# Designing a minibinder against a sigma-70 factor

The target is an actinomycete RNA polymerase sigma-70 factor, from a family that directs the polymerase to promoters.

Target sequence: MTSTGTERQAHLAGLLERARAGEAGALDGIVRELTPLLWHVTRAQGLDTADAADAVQTTWLELLRALHEIRSPHALTAWLVTAAKRESWRVQRQRRQTVPADTDDDRPDPRPEAAEHLIADERRRILWNHVQALPARCRELLRVVAMVDRPDYSQVAAALGMPHGSIGPTRGRCLTKLRDALLADPRWSKP

The binder has 64 residues, forming two helices joined by an acidic loop.

Starting sequence: MTKLEKRVLLVMFEVMFEQVKDHFDIYLLFNADDDDDDDEKKIKKNFKKESKKLRRMYNRVKKS

Backbone model:
């Protein structure tokens, strides 16, 4: 286990202890820390934004019922990932059983969405797969810096343990890695 | 819905808005070619439509 993994585990252990004791702020911290992981898990299963949100929402509600049984950060993370995968499969089964009604559109029976939406979903899936393959620091940085409303670079630098002046160049390198990976993928290249 | 459940879900949605925006911004960055691609405009509209769906889910939780 790396020193970064040990520090993250100690941080999560502290949050978990305080959350089990009823501190709402600690629970907020757990949700903020682990929701991106659950987002990645559900998107990797092929869920679109709304379905991923539904699966993650259900996962968090289920965690609240089970919180008293969870005693360690490893158990917390494993439980959440397992639940998010299960919820993803449930949502996918419901979508297949709920084939959109054939109103004015004529489309193949096994496809629940129009061809244009299927193309957009495929490109979105390819993008997320490559984002997940980026180094963890790149994934974290791109998430934080892409908050275009009010990026506070001193808070970003502090949260990521980076010198303030390195945020821009590191973002550029991470975006270049992502772009290169996408352009090398024949399924992403021009349809 | 309990007060705690509502609080947890609102925090979750705040994080998810960030995830969706990050995804959308990254996707636009790679599709901000100097060409006039109508497919790019359709993809941009679809991402905005999905953001609105997420906002509606958030609003329902906030109201409940």
């Amino acid at each position: 286990m790396t020193s970064t993994g040990t520090e993250r585990q100690a941080h999560l252990a502290g949050l978990l202890e305080r959350a089990r004791a009823g501190e709402a702020g600690a629970l907020d911290g757990i949700v903020r820390e682990l929701t991106p992981l659950l987002w990645h898990v559900t998107r990797a299963q092929g869920l679109d934004t709304a379905d991923a949100a539904d699966a993650v929402q259900t996962t968090w509600l289920e965690l609240l019922r089970a919180l008293h049984e969870i005693r360690s950060p490893h158990a917390l993370t494993a439980w959440l990932v397992t639940a998010a995968k299960r919820e993803s499969w449930r949502v996918q089964r419901q979508r297949r059983q709920t084939v959109p009604a054939d109103t004015d559109d004529d489309r193949p029976d096994p496809r629940p969405e129009a061809a244009e939406h299927l193309i957009a979903d495929e490109r979105r899936r390819i993008l997320w797969n490559h984002v997940q393959a980026l180094p963890a620091r790149c994934r974290e940085l791109l998430r934080v810096v892409a908050m275009v409303d009010r990026p506070d670079y001193s808070q970003v630098a502090a949260a990521l343990g980076m010198p303030h002046g390195s945020i821009g160049p590191t973002r550029g390198r991470c975006l270049t890695k992502l772009r290169d990976a996408l352009l090398a993928d024949p399924r992403w290249s021009k349809p | 819905m309990t007060k705690l459940e509502k609080r947890v879900l609102l925090v979750m949605f705040e994080v998810m808005f960030e995830q969706v925006k990050d995804h959308f911004d990254i996707y636009l960055l790679f599709n901000a070619d100097d060409d006039d691609d109508d497919d790019e405009k359709k993809i941009k509209k679809n991402f905005k439509k999905e953001s609105k769906k997420l906002r509606r889910m958030y609003n329902r939780v906030k109201k409940s």

The site is largely helical. The binder's first helix lies across hydrophobic target residues, including Leu27, Val31, Trp39, Trp60 and Leu64, and forms salt bridges with target Asp28 and Arg32. Its far end reaches target Leu178, while the second helix rests on target Thr49 and Ala50.

Every structure here, and every gain, loss or tie, is computed rather than measured. Each variant is compared with the parent sequence, the best design so far, and every changed residue is the binder's.

## The first helix and its flanks

The variant with glutamine in place of Leu4, asparagine in place of His23 and leucine in place of Phe30 is predicted to bind as well as the parent sequence. In a shifted pose, Gln4 keeps target Leu27 and adds Leu64, Asn23 hydrogen-bonds to target Arg171, and Leu30 trades target Leu178 for Leu127 and Ala146. New contacts need not bring an advantage.

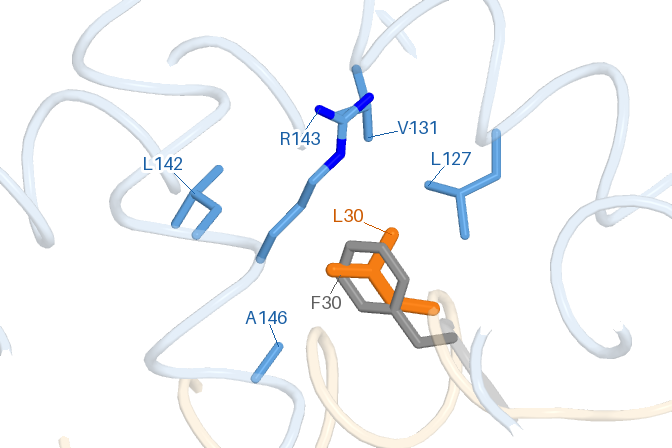
Leucine (orange) in place of Phe30 (gray) near target Leu127 and Ala146 (blue), with the old binder laid onto the new pose. These views use one predicted model apiece and draw its polar contacts as dashes; a bond that most other predictions lack is treated as absent in the text.

Grafting on tyrosine in place of Met12, arginine in place of Phe13 and tryptophan in place of Phe30 greatly loosens the predicted grip. No reliable pose emerges. Met12 normally fits against target Val56, Gln57 and Trp60, where a rigid ring may lack room.

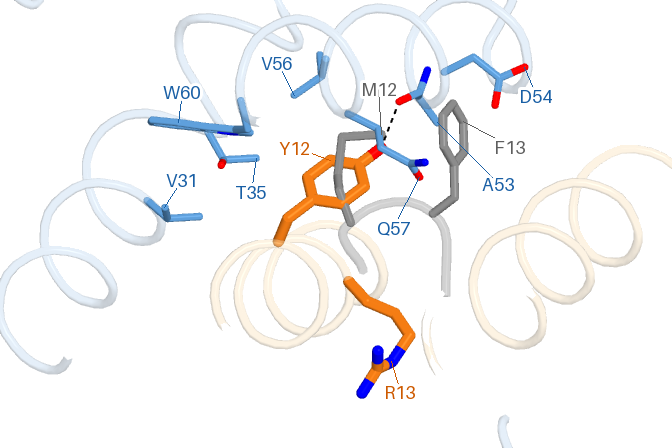
Tyrosine in place of Met12 and arginine in place of Phe13, near target Val56, Gln57 and Trp60.

The binder bearing aspartate in place of Arg7, tryptophan in place of Met16 and tyrosine in place of Glu50 badly underperforms in prediction. Its placement is uncertain. Asp7 could repel target Asp28, the arginine's salt-bridge partner, and Trp16 could crowd target Trp39.

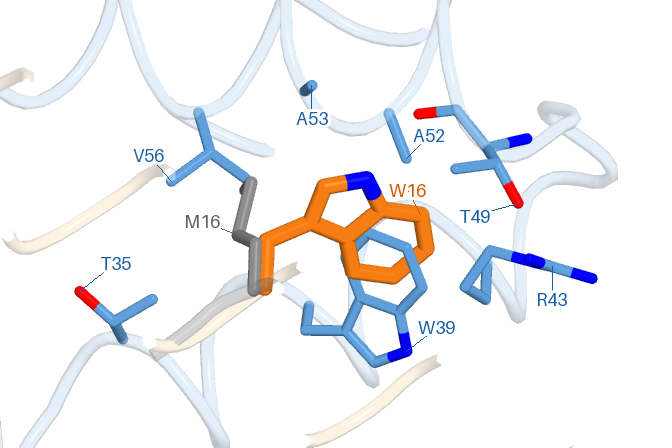
Tryptophan in place of Met16 near target Thr35, Trp39 and Val56, laid onto the earlier pose.

Tyrosine in place of Glu5, tryptophan in place of Phe47 and phenylalanine in place of Leu54 together seem to hurt predicted binding severely. The complex cannot be modelled confidently. Bulky rings may not fit where Glu5 meets target Leu61 and Leu64, or Leu54 meets target Thr49.

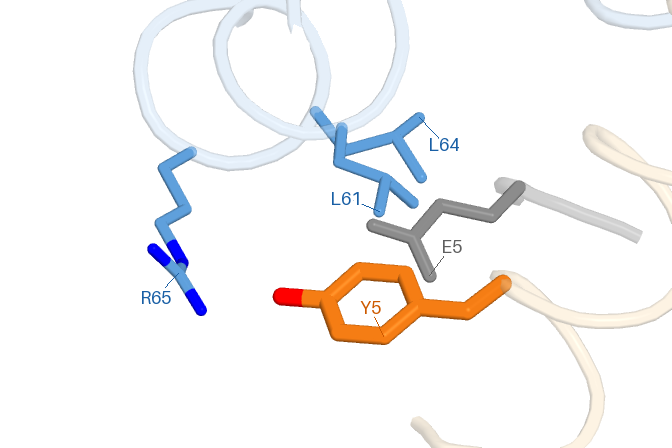
Tyrosine in place of Glu5, beside target Leu61, Leu64 and Arg65.

With methionine in place of Glu5 and tyrosine in place of both Arg7 and Glu50, predicted affinity is far lower. Again the pose is unresolved. Removing the salt bridge to target Asp28 may contribute, as may disturbing the hydrogen bond from Glu50 to target Thr49.

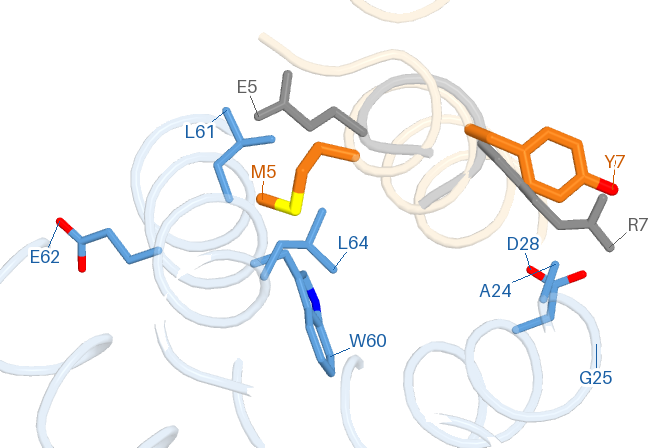
Methionine in place of Glu5 and tyrosine in place of Arg7, near target Asp28 and Leu61, laid onto the earlier pose.

The variant with glutamate in place of Leu9, valine in place of Met16 and threonine in place of Phe47 is a much worse predicted binder. It finds no dependable pose. Glu9 would put charge against target Leu61, and short, branched valine probably cannot match methionine's span from target Thr35 to Val56.

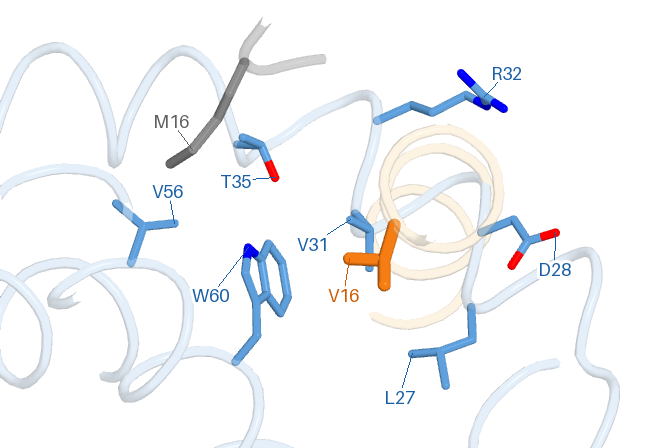
Valine in place of Met16 near target Thr35 and Val56, laid onto the earlier pose.

Introducing lysine in place of Arg7, glutamine in place of Glu18 and leucine in place of Phe30 leaves the predicted grip about unchanged. Lys7 preserves the salt bridge to target Asp28, and Leu30 still touches target Leu178. Retaining positive charge and hydrophobic character, respectively, seems sufficient.

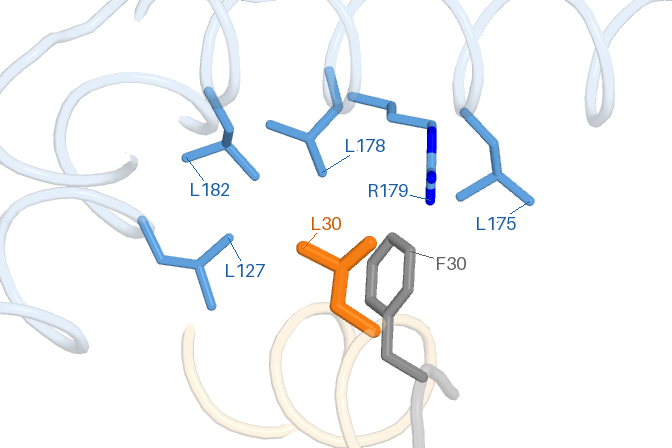
Leucine in place of Phe30, near target Leu175, Leu178 and Leu182.

The binder bearing aspartate in place of Glu14, leucine in place of Met16 and glutamine in place of Glu50 is predicted to perform like the parent sequence. Asp14 still pairs with target Arg32, and Gln50 still hydrogen-bonds to target Thr49. Leu16 loses target Val56 but holds Thr35, Trp39 and Ala53.

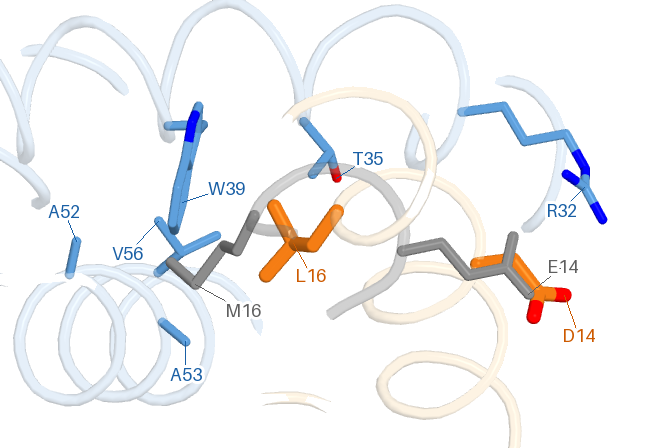
Leucine in place of Met16 and aspartate in place of Glu14, near target Arg32, Thr35 and Trp39.

## The second helix and the interface margins

Proline in place of Glu18, methionine in place of Leu29 and phenylalanine in place of Ile43 appear to hurt predicted binding. Met29 gains target Leu175, but binder Gln19 loses target Pro36. Proline lacks the backbone hydrogen-bond donor a helix needs, so it may distort this stretch.

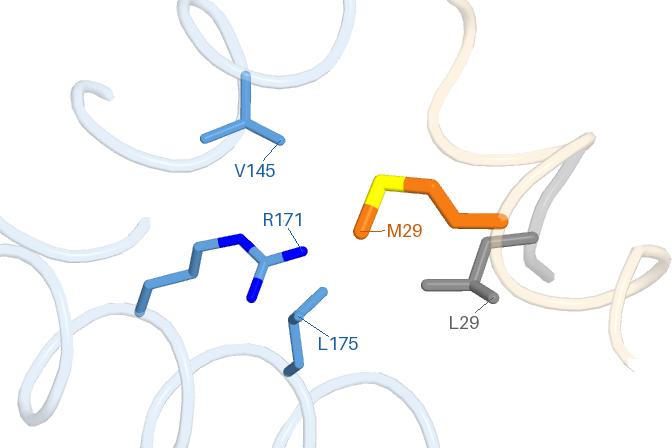
Methionine in place of Leu29, near target Val145, Arg171 and Leu175.

With glutamine in place of Phe13, leucine in place of Lys49 and lysine in place of Leu54, expected affinity is far lower. No convincing pose remains. Of the original residues, only Leu54 has a firm contact, with target Thr49, so contacts explain little of this drop.

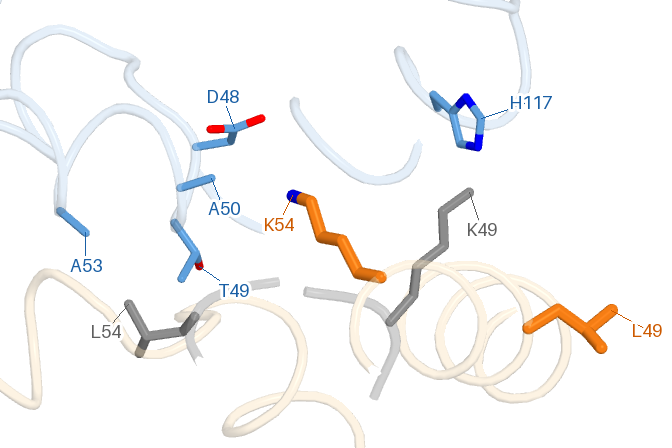
Lysine in place of Leu54 and leucine in place of Lys49, near target Thr49 and Ala50, laid onto the earlier pose.

The variant with isoleucine in place of Val11 and tyrosine in place of both Lys44 and Phe47 is a better predicted binder, and becomes the parent sequence. Ile11 meets the same target Asp28, Val31 and Arg32, perhaps filling the space more fully. Neither new tyrosine touches the target steadily, but the pose shifts and binder Tyr27 gains target Met147. No single change can be credited.

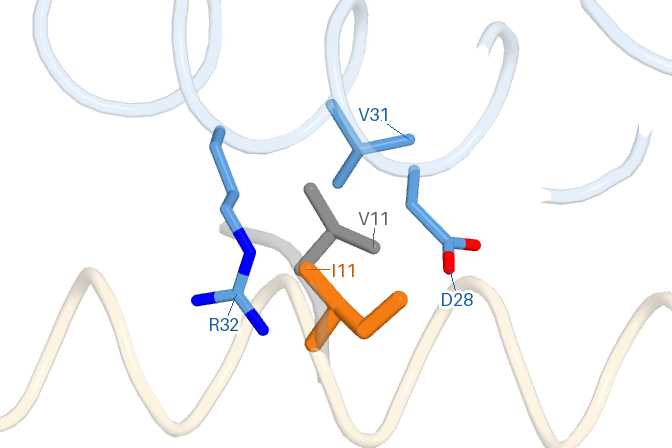
Isoleucine in place of Val11, against target Asp28, Val31 and Arg32.

## Both ends of the first helix, its middle and the loop

Adding glycine in place of Glu5, tryptophan in place of Phe30 and phenylalanine in place of Asp39 loosens the predicted grip. Lacking a side chain, Gly5 only grazes target Leu61 and Leu64. Trp30 keeps target Leu127 and Ala146 but loses Trp128 and Val131, which phenylalanine reaches in this parent sequence.

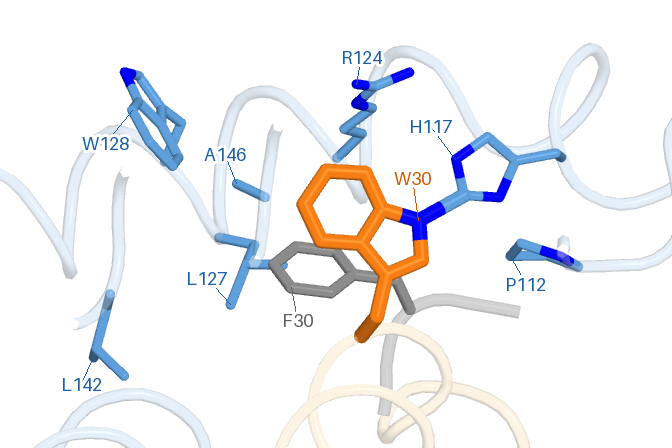
Tryptophan in place of Phe30, near target Leu127, Trp128 and Ala146.

The binder bearing aspartate in place of Glu5 and glutamate in place of both Asp33 and Asp36 underperforms in prediction. Asp5, one carbon shorter, keeps target Leu61 but loses Leu64, suggesting that reach matters. Neither new loop residue makes steady contact, and binder Phe30 loses target Trp128.

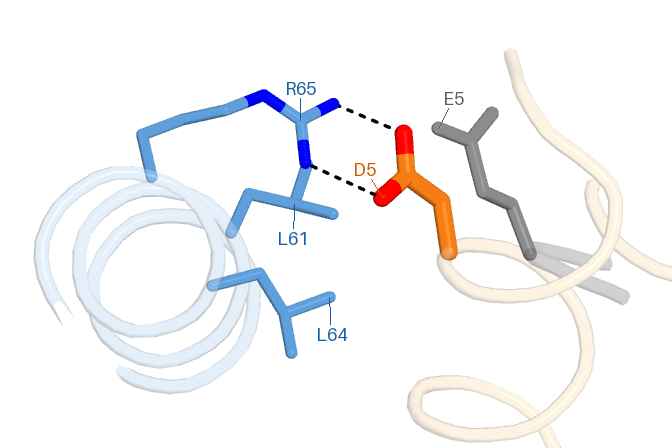
Aspartate in place of Glu5, near target Leu61 and Leu64.

Glutamine in place of Glu5, serine in place of Met12 and glutamate in place of Lys53 together seem not to matter for predicted binding. Gln5 retains both target leucines, while Ser12 only brushes methionine's former partners. Glu53 removes a positive charge near target Arg150, and binder Glu50 gains a salt bridge with target Arg43, so gains may offset losses.

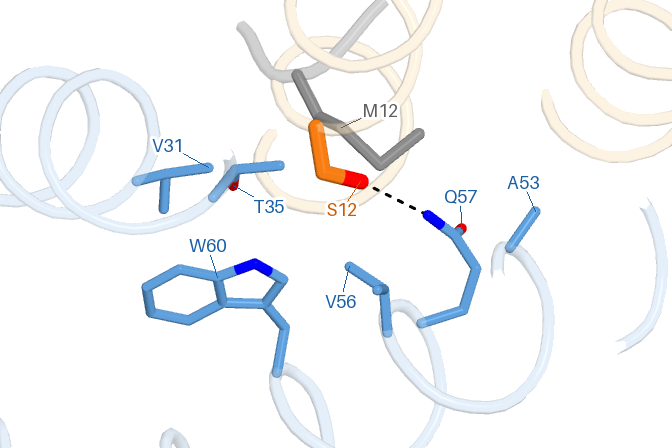
Serine in place of Met12, near target Val56, Gln57 and Trp60.

With arginine in place of Met12, serine in place of Tyr27 and glutamate in place of Phe30, predicted affinity is far lower. The binder has no trustworthy placement. Charges would face target Trp60 and Leu127, probably at a cost, and serine is unlikely to cover target Met147 and Val148 as tyrosine does.

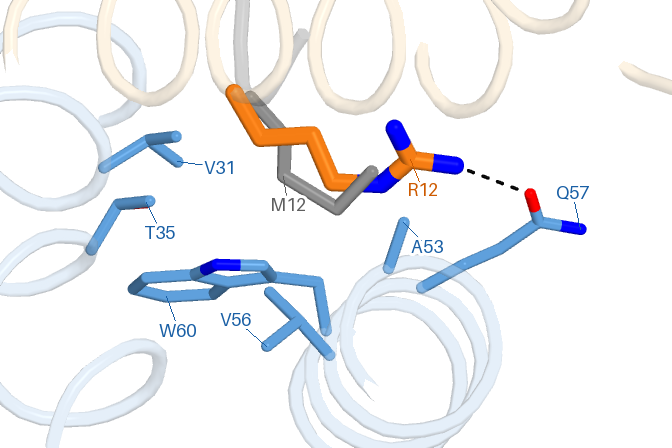
Arginine in place of Met12, near target Val56, Gln57 and Trp60.

The variant with leucine in place of Asp25, threonine in place of Ser51 and glutamate in place of Lys53 is a better predicted binder, and is carried forward. Leu25 meets target Trp128, where aspartate had no steady contact, and binder Leu29 gains target Leu175 and Leu178. Glu53 rests on target Ala50, while Thr51 makes no lasting contact. Hydrophobic packing and relief of repulsion from target Arg150 may both help, although Glu53 also appears in an earlier tie.

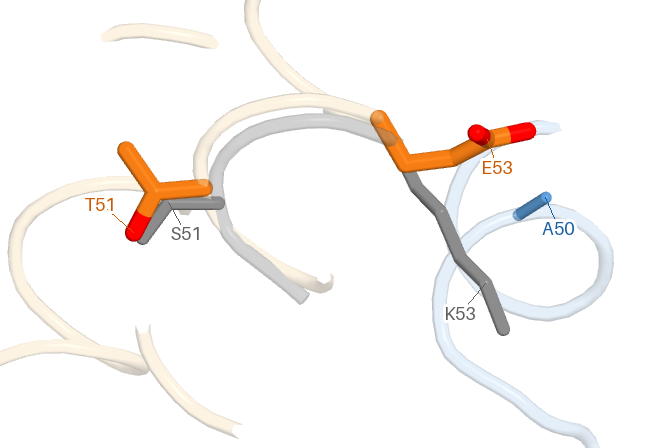
Glutamate in place of Lys53 and threonine in place of Ser51, with target Ala50 and the old binder laid onto the new pose.

Grafting on glutamine in place of Leu4 and glutamate in place of both Asp37 and Lys42 leaves the predicted grip about unchanged. Gln4 keeps target Leu27 but loses Leu64, and neither glutamate engages the target. The parent sequence stays.

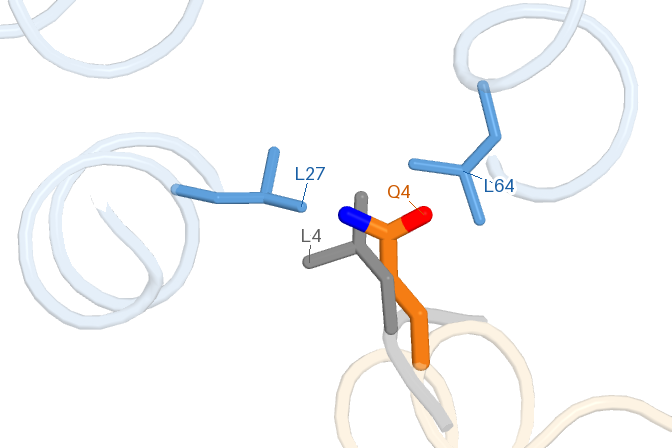
Glutamine in place of Leu4, beside target Leu27 and Leu64.

## What the target wants

The best design carries Ile11, Leu25, Tyr44, Tyr47, Thr51 and Glu53. It is predicted to bind better than the start, with a confidently modelled interface.

Final sequence: MTKLEKRVLLIMFEVMFEQVKDHFLIYLLFNADDDDDDDEKKIYKNYKKETKELRRMYNRVKKS

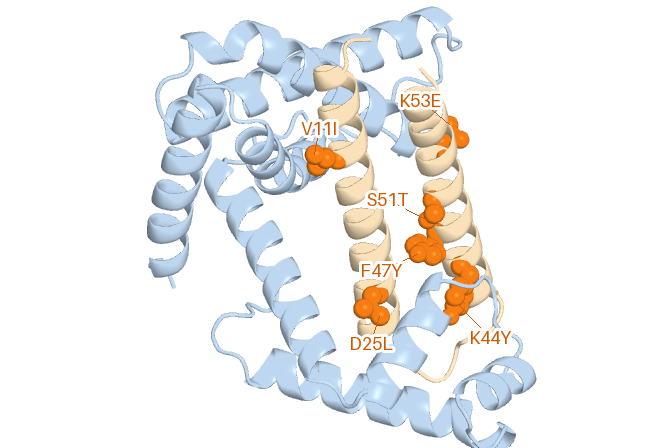
The final complex, with the target pale blue, the binder pale orange and changed side chains as orange spheres.

The predictions favor a hydrophobic stripe at binder positions 8, 9, 11, 12, 15 and 16, facing target Val31, Trp39, Trp60 and their neighbors. Position 16 suits methionine or leucine, and position 12 suits methionine, though serine is tolerated in one combination. Alongside, they favor a positive residue at 7 for target Asp28, an acid at 14 for target Arg32, and glutamate or glutamine at 5 and 50.

Farther along, the favored design has leucines at 25 and 29 against target Trp128 and Leu178, and glutamate at 53. Position 30 accepts phenylalanine or leucine. In the final model, binder Tyr44 touches target Asp149 and binder Tyr47 hydrogen-bonds to the backbone of target Ala146.

The predictions disfavor large rings at 5, 12, 16 and 30, shortened side chains at 5, charges on the hydrophobic contacts, and proline within the first helix. Because the changes come in groups, each preference remains an inference.